# Reshaping a minibinder against adenine phosphoribosyltransferase

The target is an adenine phosphoribosyltransferase from Actinomycetota, a purine salvage enzyme that converts adenine to AMP.

Target sequence: MTSLRPEDFATTPDWPKPGVLFYDIGPVMRDAALLATTTGELIDLSRELVGDVDYVVAPEARGFLFGPALAVALGAGFIPARKPDKLPPKTSSADYALEYGVEQLHIHDHELDGARVLIHDDLLATGGTACALVELMSRAGAVAVGASFVSEIPSLAGREALAELPVAALVTLG

Starting minibinder, 81 residues: MTERERRLQLVRIINRFDPEEAEFLEASAELTRKIVGRLKEARANGDAAGAQEIFDFIDENPLKSPNQGAALRLIKSRFSQ

This is the structural model for those sequences.
């Protein structure tokens, strides 16, 4: 009865800018019972979605909220992915790479050769971040076998963008 | 505010997109849905030429959004198998 619901998020209209509605997972994180339930449900969802995995990969920052706990529960390692805005100011840019920053793995490519990886984030919207993680894992020699999320906005076609990769999300937003 | 406008705002916040791109995100989602739909139909009908036309469109029409670019590359890769 205490399953995570959209109403468990706080909302802040017009933040950080006019016309933007911010969904705040803070109330979920601060409530010990809800945090435990959400974590357990995400673990169960992810275990059902994929078989054995060697790693869970999640982007900073909010993918780190549940990603390590998920990895521990699955008996997997955790791979954090960093944003380019954490890079020195001299980073050159390509036009189509400026709006997201899934970059930074400190793992040798041969350490991931053949590894089975679960992609995780707090939200699936258009799927672009998740797709970038799939591409990054592929460059490292790994295989993404599924993607799990705390929340999803289905009208933004993120599942379609992940192109038949197994996808699961705990709650639907919007 | 319409339901559609509310959904665009939600995507902007969580995906860290610029608010000016909010309407672009919905158009990008519609494009994704159409491309995937056509590729699934081509696969079901054994229409390799139809699928190739869509792959060529993806290659020839770079998008301003890096997230959409990554998604289209993944779609092409998965449906090329």
């Amino acid at each position: 009865m205490t399953s995570l619901r959209p109403e468990d998020f706080a909302t802040t209209p017009d933040w950080p800018k006019p016309g933007v509605l911010f969904y705040d997972i803070g109330p979920v994180m601060r409530d010990a019972a809800l945090l435990a339930t959400t974590t357990g449900e995400l673990i169960d969802l992810s275990r059902e979605l994929v078989g054995d995995v060697d790693y869970v990969v999640a982007p900073e920052a909010r993918g780190f909220l549940f990603g390590p706990a998920l990895a521990v529960a699955l008996g997997a390692g955790f791979i954090p992915a960093r944003k380019p805005d954490k890079l020195p100011p001299k980073t050159s840019s390509a036009d189509y790479a400026l709006e997201y920053g899934v970059e930074q793995l400190h793992i040798h490519d041969h350490e991931l050769d053949g590894a089975r990886v679960l992609i995780h984030d707090d939200l699936l919207a258009t799927g672009g971040t998740a797709c970038a993680l799939v591409e990054l894992m592929s460059r490292a020699g790994a295989v993404a076998v599924g993607a799990s999320f705390v929340s999803e906005i289905p009208s933004l076609a993120g599942r379609e963008a992940l192109a038949e990769l197994p996808v699961a999300a705990l709650v639907t937003l919007g | 505010m319409t339901e559609r406008e509310r959904r665009l705002q939600l995507v902007r916040i969580i995906n860290r997109f610029d608010p000016e791109e909010a309407e672009f995100l919905e158009a990008s989602a519609e494009l994704t849905r159409k491309i995937v739909g056509r590729l699934k139909e081509a696969r079901a009908n054994g229409d390799a030429a139809g699928a190739q036309e869509i792959f060529d469109f993806i290659d020839e029409n770079p998008l301003k959004s890096p997230n959409q670019g990554a998604a289209l590359r993944l779609i092409k890769s998965r449906f090329s198998q």

The site includes helical target residues around G128–E135 and S155–A161, with neighboring loops and a loop around V20. Initially, binder helix 1 reaches target G19–Y23, helix 2 lies along target S155–A161, and helix 4 covers the surface around target C131.

Nothing here has been tested in a laboratory: all structures and changes in binding are computed predictions. Each step makes replacements in the running best and is compared with it. Residues belong to the binder unless marked as the target's.

## Step 1: E3M+L74I

With E3M+L74I, predicted affinity falls. E3, in helix 1, has no lasting contact with the target, whereas L74, in helix 4, rests against target C131, V134 and L162. Isoleucine branches closer to the backbone and may fit this nonpolar patch differently, but the variant cannot be placed reliably and neither replacement is tested alone. The starting design remains the running best.

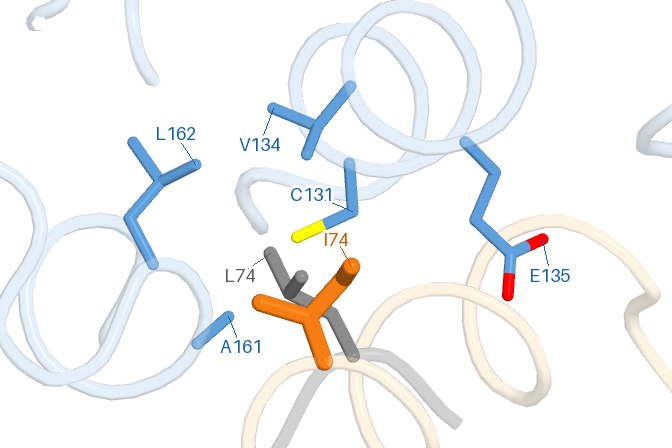
L74I beside target C131, V134 and L162, with the old side chain gray, the new one orange and target residues blue. Only one of the repeated predictions is pictured each time, with dashes for its possible hydrogen bonds; the text goes by what most predictions agree on, which may be fewer bonds.

## Step 2: R33T+I75F

R33T+I75F is expected to be a weaker binder and is set aside. R33, in helix 2, hydrogen-bonds to the backbone of target S155 and touches target A157, while I75, in helix 4, meets target A161. Threonine may be too short for that bond, or phenylalanine too bulky for its place. With no dependable pose, both ideas remain conjecture.

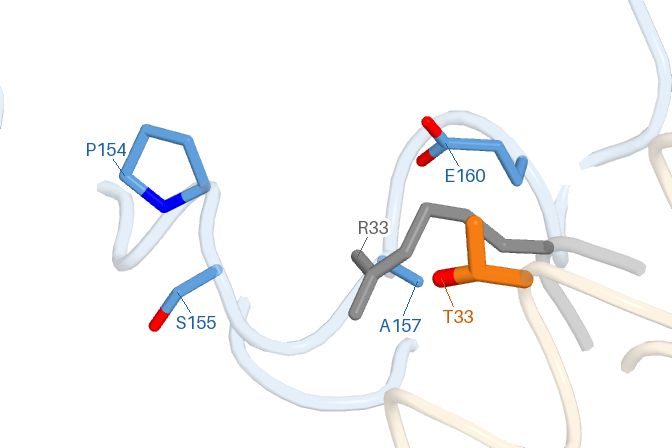
R33T near target S155 and A157, with the variant laid onto the earlier design's pose.

## Step 3: P19E+S65N

With P19E+S65N, predicted affinity rises, and the variant becomes the running best. Both positions lie in loops. P19 only grazes target K17, and E19, S65 and N65 have no consistent target partner. The binder shifts, and I13 loses its contact with target F22. Removing proline may let the loop settle differently, but the contacts do not explain the gain, and neither replacement can be credited alone.

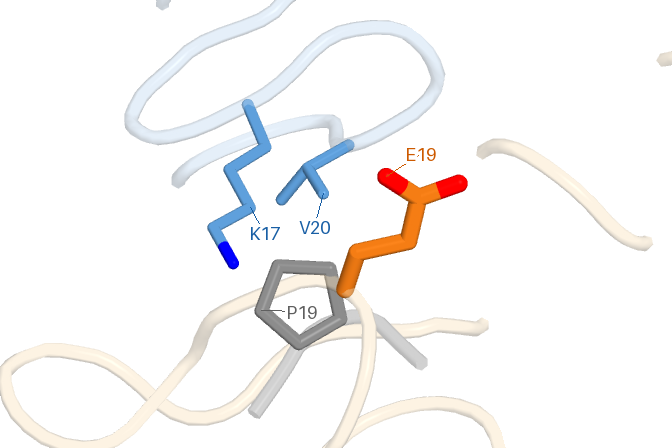
P19E with target K17 and V20.

## Step 4: R16Y+F17W

R16Y+F17W is predicted to bind more weakly and is not kept. Position 16, in helix 1, makes no sustained contact as arginine or tyrosine. In the adjoining loop, F17 also lacks a partner, and W17 merely brushes target F22 and R62 as the binder moves. The added aromatic surface apparently finds little to bury itself against.

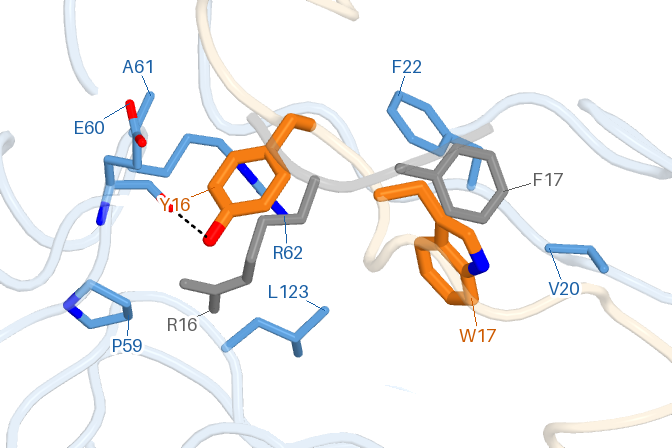
R16Y+F17W near target F22 and R62, with the old binder laid onto the new pose.

## Step 5: N15L+R33Q

After N15L+R33Q, predicted affinity falls sharply, so the running best stands. N15, in helix 1, has no regular target contact, but R33 supplies the hydrogen bond to the backbone of target S155. Glutamine is shorter and uncharged and may fail to preserve it. The variant's position is uncertain, however, and N15L could also contribute.

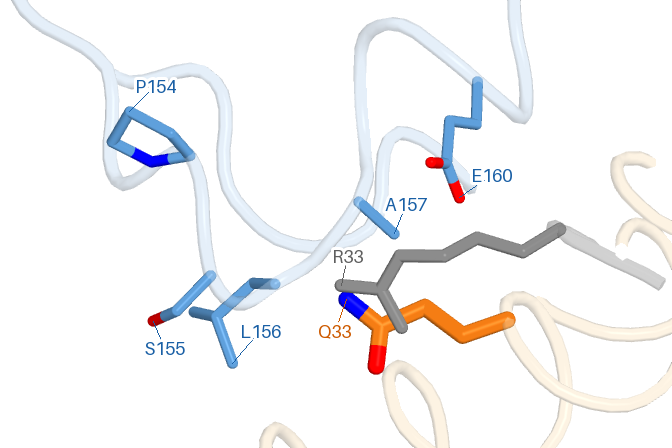
R33Q beside target S155, A157 and E160.

## Step 6: R33A+L74S

R33A+L74S is expected to be a much weaker binder and is discarded. Alanine cannot make the side-chain hydrogen bond from position 33 to target S155. Serine puts a hydroxyl where leucine meets the nonpolar target residues C131, V134 and L162. Either change could be costly, and no reliable pose is available to show the new contacts.

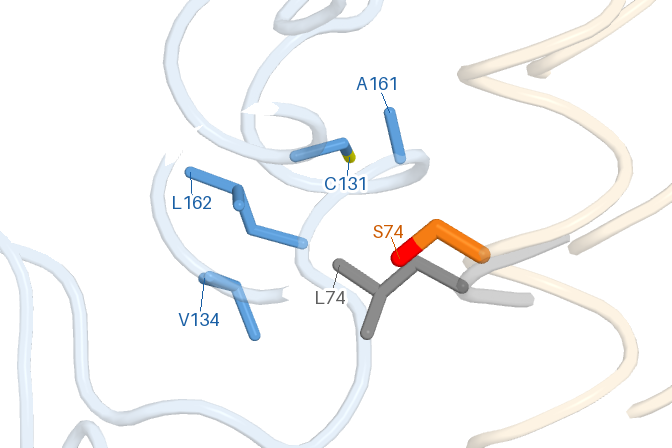
L74S with target C131, V134 and L162.

## Step 7: S28Y+A70H

With S28Y+A70H, the modelled interface deteriorates severely, and neither replacement is kept. S28, in helix 2, lightly touches target T126, while A70, in helix 4, sits against target C131 and A132. Rings in place of these small side chains may crowd the target surface, though the variant has no trustworthy pose in which to check this.

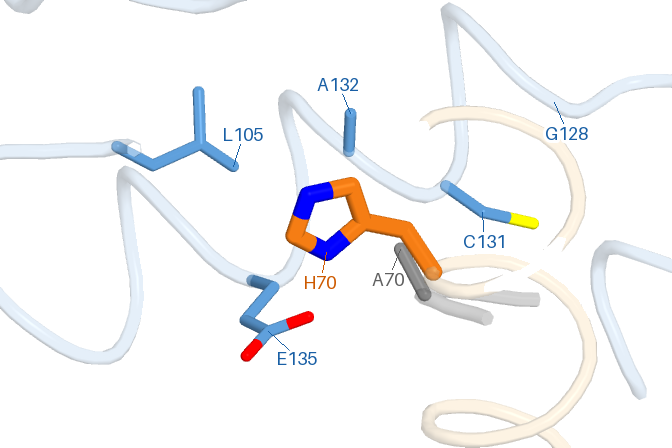
A70H near target G128, C131, A132 and E135.

## Step 8: E20D

E20D is predicted to bind more tightly and joins the running best. This loop replacement preserves the negative charge while shortening the side chain by one methylene. Neither residue holds a steady target contact at this stage, and elsewhere L25 loses its packing against target T126. The gain belongs to E20D, but the contacts do not account for it.

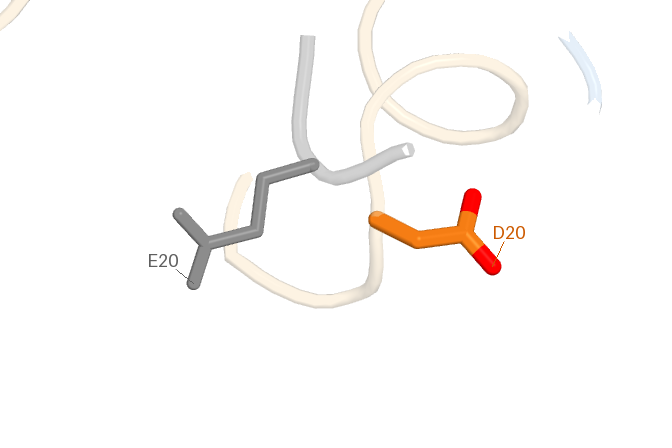
E20D, with no target residue close enough to be drawn.

## Step 9: L74Q

With L74Q, predicted affinity falls, so leucine stays. Glutamine still touches target C131 and V134, but trades the contact with target L162 for one with target E135. Because the two side chains are similar in size, this isolated change suggests that a polar amide suits the largely nonpolar patch less well than a hydrocarbon does.

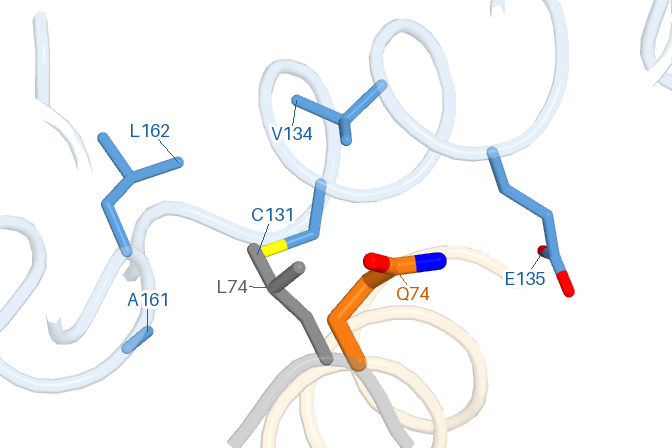
L74Q among target C131, V134, E135 and L162.

## Step 10: E21F+T32V

E21F+T32V is predicted to bind far more weakly and is dropped. Loop residue E21 lies against target K17 and V20, and T32, in helix 2, meets target A157, E160 and A161. Phenylalanine removes a negative charge beside a lysine, while valine keeps threonine's shape without its hydroxyl. Either polar group may matter, but the variant cannot be positioned with confidence.

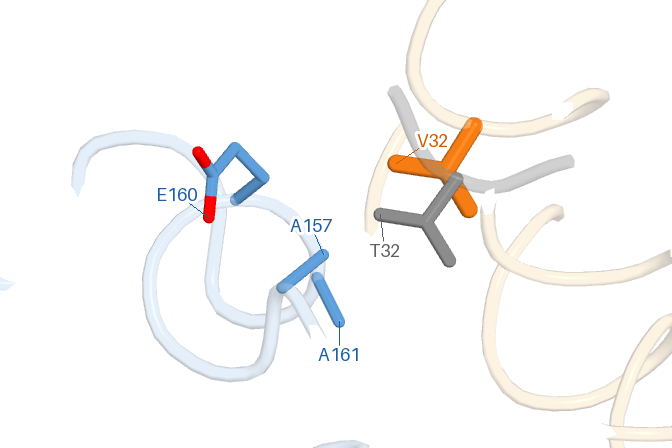
T32V near target A157, E160 and A161, with the variant laid onto the earlier design's pose.

## Step 11: P66Y+N67R

With P66Y+N67R in helix 4, the modelled interface deteriorates, leaving the running best unchanged. Y66 keeps proline's contacts with target L98 and E99, reaches target P84 and A132, and hydrogen-bonds to target E135. R67 stays against target G128 and T129 and forms a salt bridge with target D85.

However, the hydrogen bonds from N67 to target E99 and T129 disappear, as does the packing of E21 against target K17. These losses may outweigh the additions: reaching new partners does not guarantee a better fit.

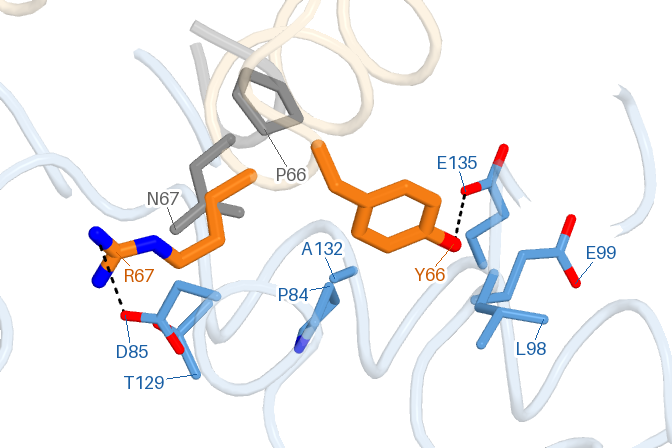
P66Y+N67R with target D85, L98, E99, T129 and E135.

## Step 12: A29M+Q68H

A29M+Q68H is expected to be a far weaker binder and is not carried forward. A29, in helix 2, rests on target L156, and Q68, in helix 4, hydrogen-bonds to target T126. Methionine may need more room than is available, and histidine may not reproduce glutamine's bonding geometry. No convincing pose emerges to distinguish these possibilities.

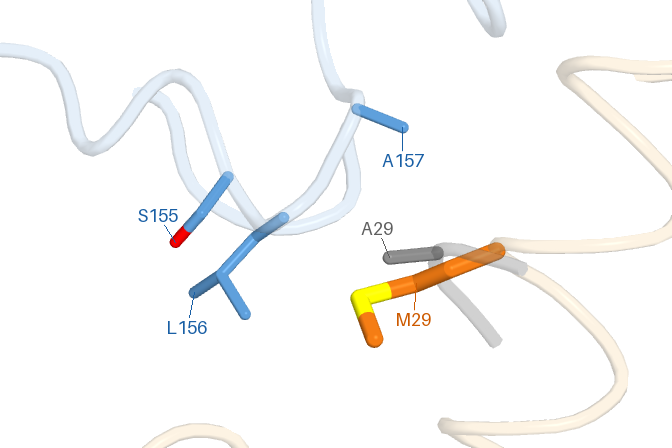
A29M beside target S155, L156 and A157.

## Step 13: E21D+L74A

With E21D+L74A, predicted affinity rises sharply, and both replacements enter the running best. D21 gives up glutamate's contact with target V20 but stays against target K17 and now forms a salt bridge with it. Of leucine's partners, A74 retains only target C131. Elsewhere, S28 gains packing against target T126, N67 against target A132, and R78 against target E164.

The shorter acid may align its charge better with the lysine, while alanine may let the helices settle against the target without introducing a polar group. Their separate contributions are unknown.

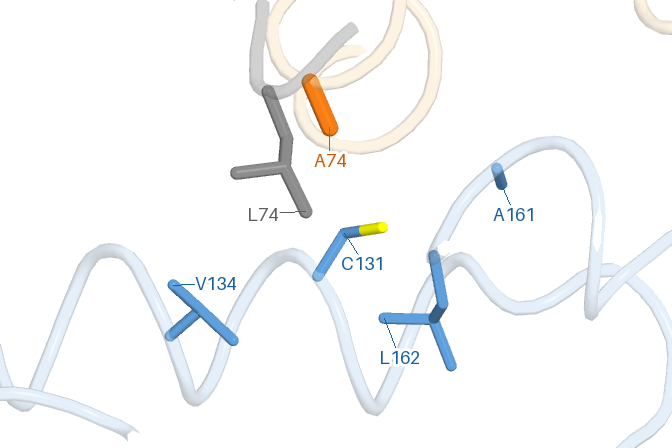
L74A with target C131, V134 and L162.

## Step 14: D20E

D20E is predicted to bind much more weakly, so aspartate is retained. In the running best, D20 now rests against target P16. Glutamate loses that contact and only skims target K17, and the binder shifts. A new hydrogen bond from R78 to the backbone of target L162 evidently does not compensate. Together with step 8, this suggests that side-chain length matters here even when charge is unchanged.

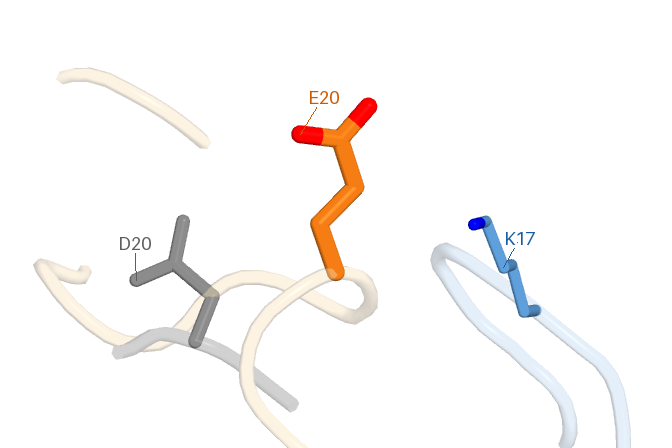
D20E near target K17, with the old binder laid onto the new pose.

## Step 15: T32D+A74S

After T32D+A74S, predicted affinity falls, and the pair is set aside. T32 packs against target A157, whereas D32 makes only glancing contact with target T126, A157, E160 and A161. S74 touches target C131 as alanine does.

R33 gains contact with target E160 and R78 with target L165, but S28 and Q68 lose their interactions with target T126, and N67 leaves target A132. Repulsion between D32 and target E160 is a plausible cause, as is added polarity at position 74.

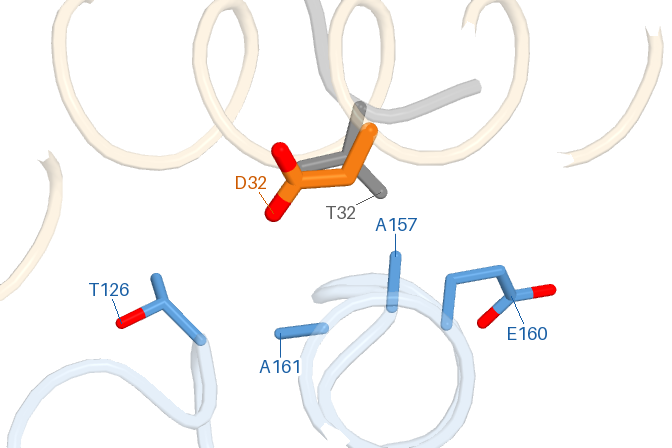
T32D among target T126, A157, E160 and A161.

## Step 16: Q68T

With Q68T, the modelled interface deteriorates greatly, and glutamine stays. The hydrogen bond to target T126 is lost, and threonine scarcely reaches target G128. Although P66 picks up target Q104, packing disappears between S28 and target T126, V36 and target E160, and N67 and target A132. Glutamine's longer reach probably provides an anchor that helps seat both helices.

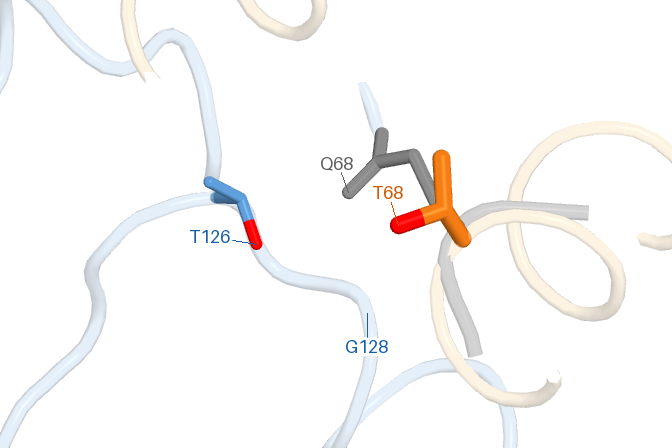
Q68T beside target T126 and G128.

## Step 17: A29R+N67R

A29R+N67R is expected to be a much weaker binder and is rejected. In the running best, A29 meets target L156, and N67 fits against target G128, T129 and A132. Long, charged arginines may be hard to accommodate in such close quarters, but the variant's placement is too uncertain to assign new contacts.

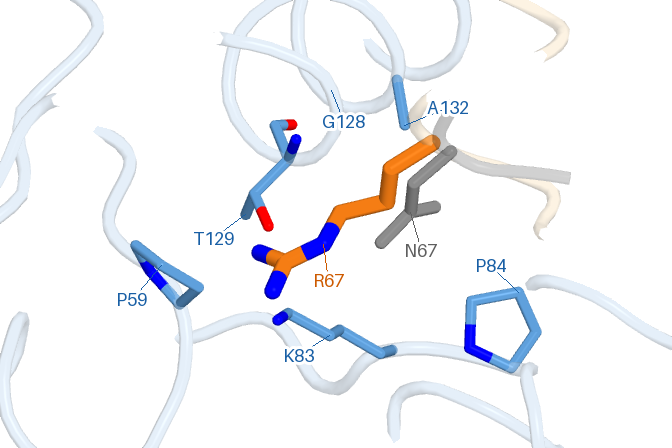
N67R near target G128, T129 and A132, with the variant laid onto the earlier design's pose.

## Step 18: A29V+A70V

With A29V+A70V, predicted affinity falls steeply, and both alanines remain. A29 faces target L156, while A70 nestles against target C131, A132 and E135. Valine is also nonpolar, but it is bulkier and less favorable in a helix. Either property could explain the result, although no secure pose is obtained and neither replacement is isolated.

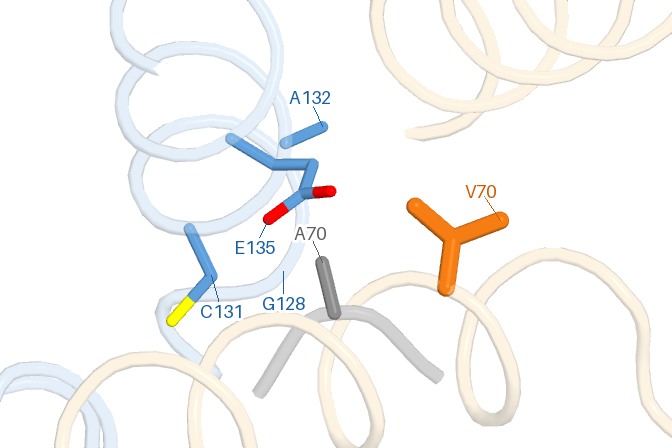
A70V with target C131, A132 and E135.

## The resulting design

The overall best is the design from step 13, carrying P19E+E20D+E21D+S65N+L74A. It is predicted to bind far more tightly than the starting design, and its interface is modelled with confidence.

Final sequence: MTERERRLQLVRIINRFDEDDAEFLEASAELTRKIVGRLKEARANGDAAGAQEIFDFIDENPLKNPNQGAALRAIKSRFSQ

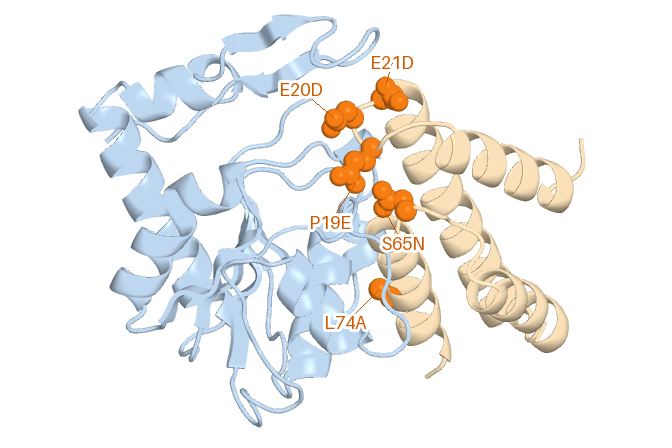
The whole final complex, with the target pale blue, the binder pale orange and side chains that differ from the start as orange spheres.

## What this target wants from a binder

The predictions favor an interface carried by helices 2 and 4 and an acidic loop; the initial helix 1 contacts are absent from the final model. In the loop, short acids are favored. D18 and D21 form salt bridges with target K17, and D20 lies against target P16. The preference for aspartate over glutamate is clearest at position 20, where it is tested alone in both directions.

Along the helices, the predictions favor alanine at position 29 against target L156 and at positions 70 and 74 around target C131. Every variant enlarging A29 or A70 fares much worse, and every variant with a polar residue at 74 loses ground. Apart from L74Q, this evidence comes from paired replacements.

Polar side chains with suitable reach surround that packing. Q68, bonded to target T126, has the most direct support. Paired replacements also argue for keeping R33 at the backbone of target S155, T32 against target A157, and N67 against target G128 and T129. R73 and R78 form modelled salt bridges with target E135 and E160, respectively, though neither is varied.

The changes to avoid, according to these predictions, are adding bulk at the close-packed alanines, making position 74 polar, lengthening D20, and shortening the hydrogen-bonding side chains at positions 33 and 68.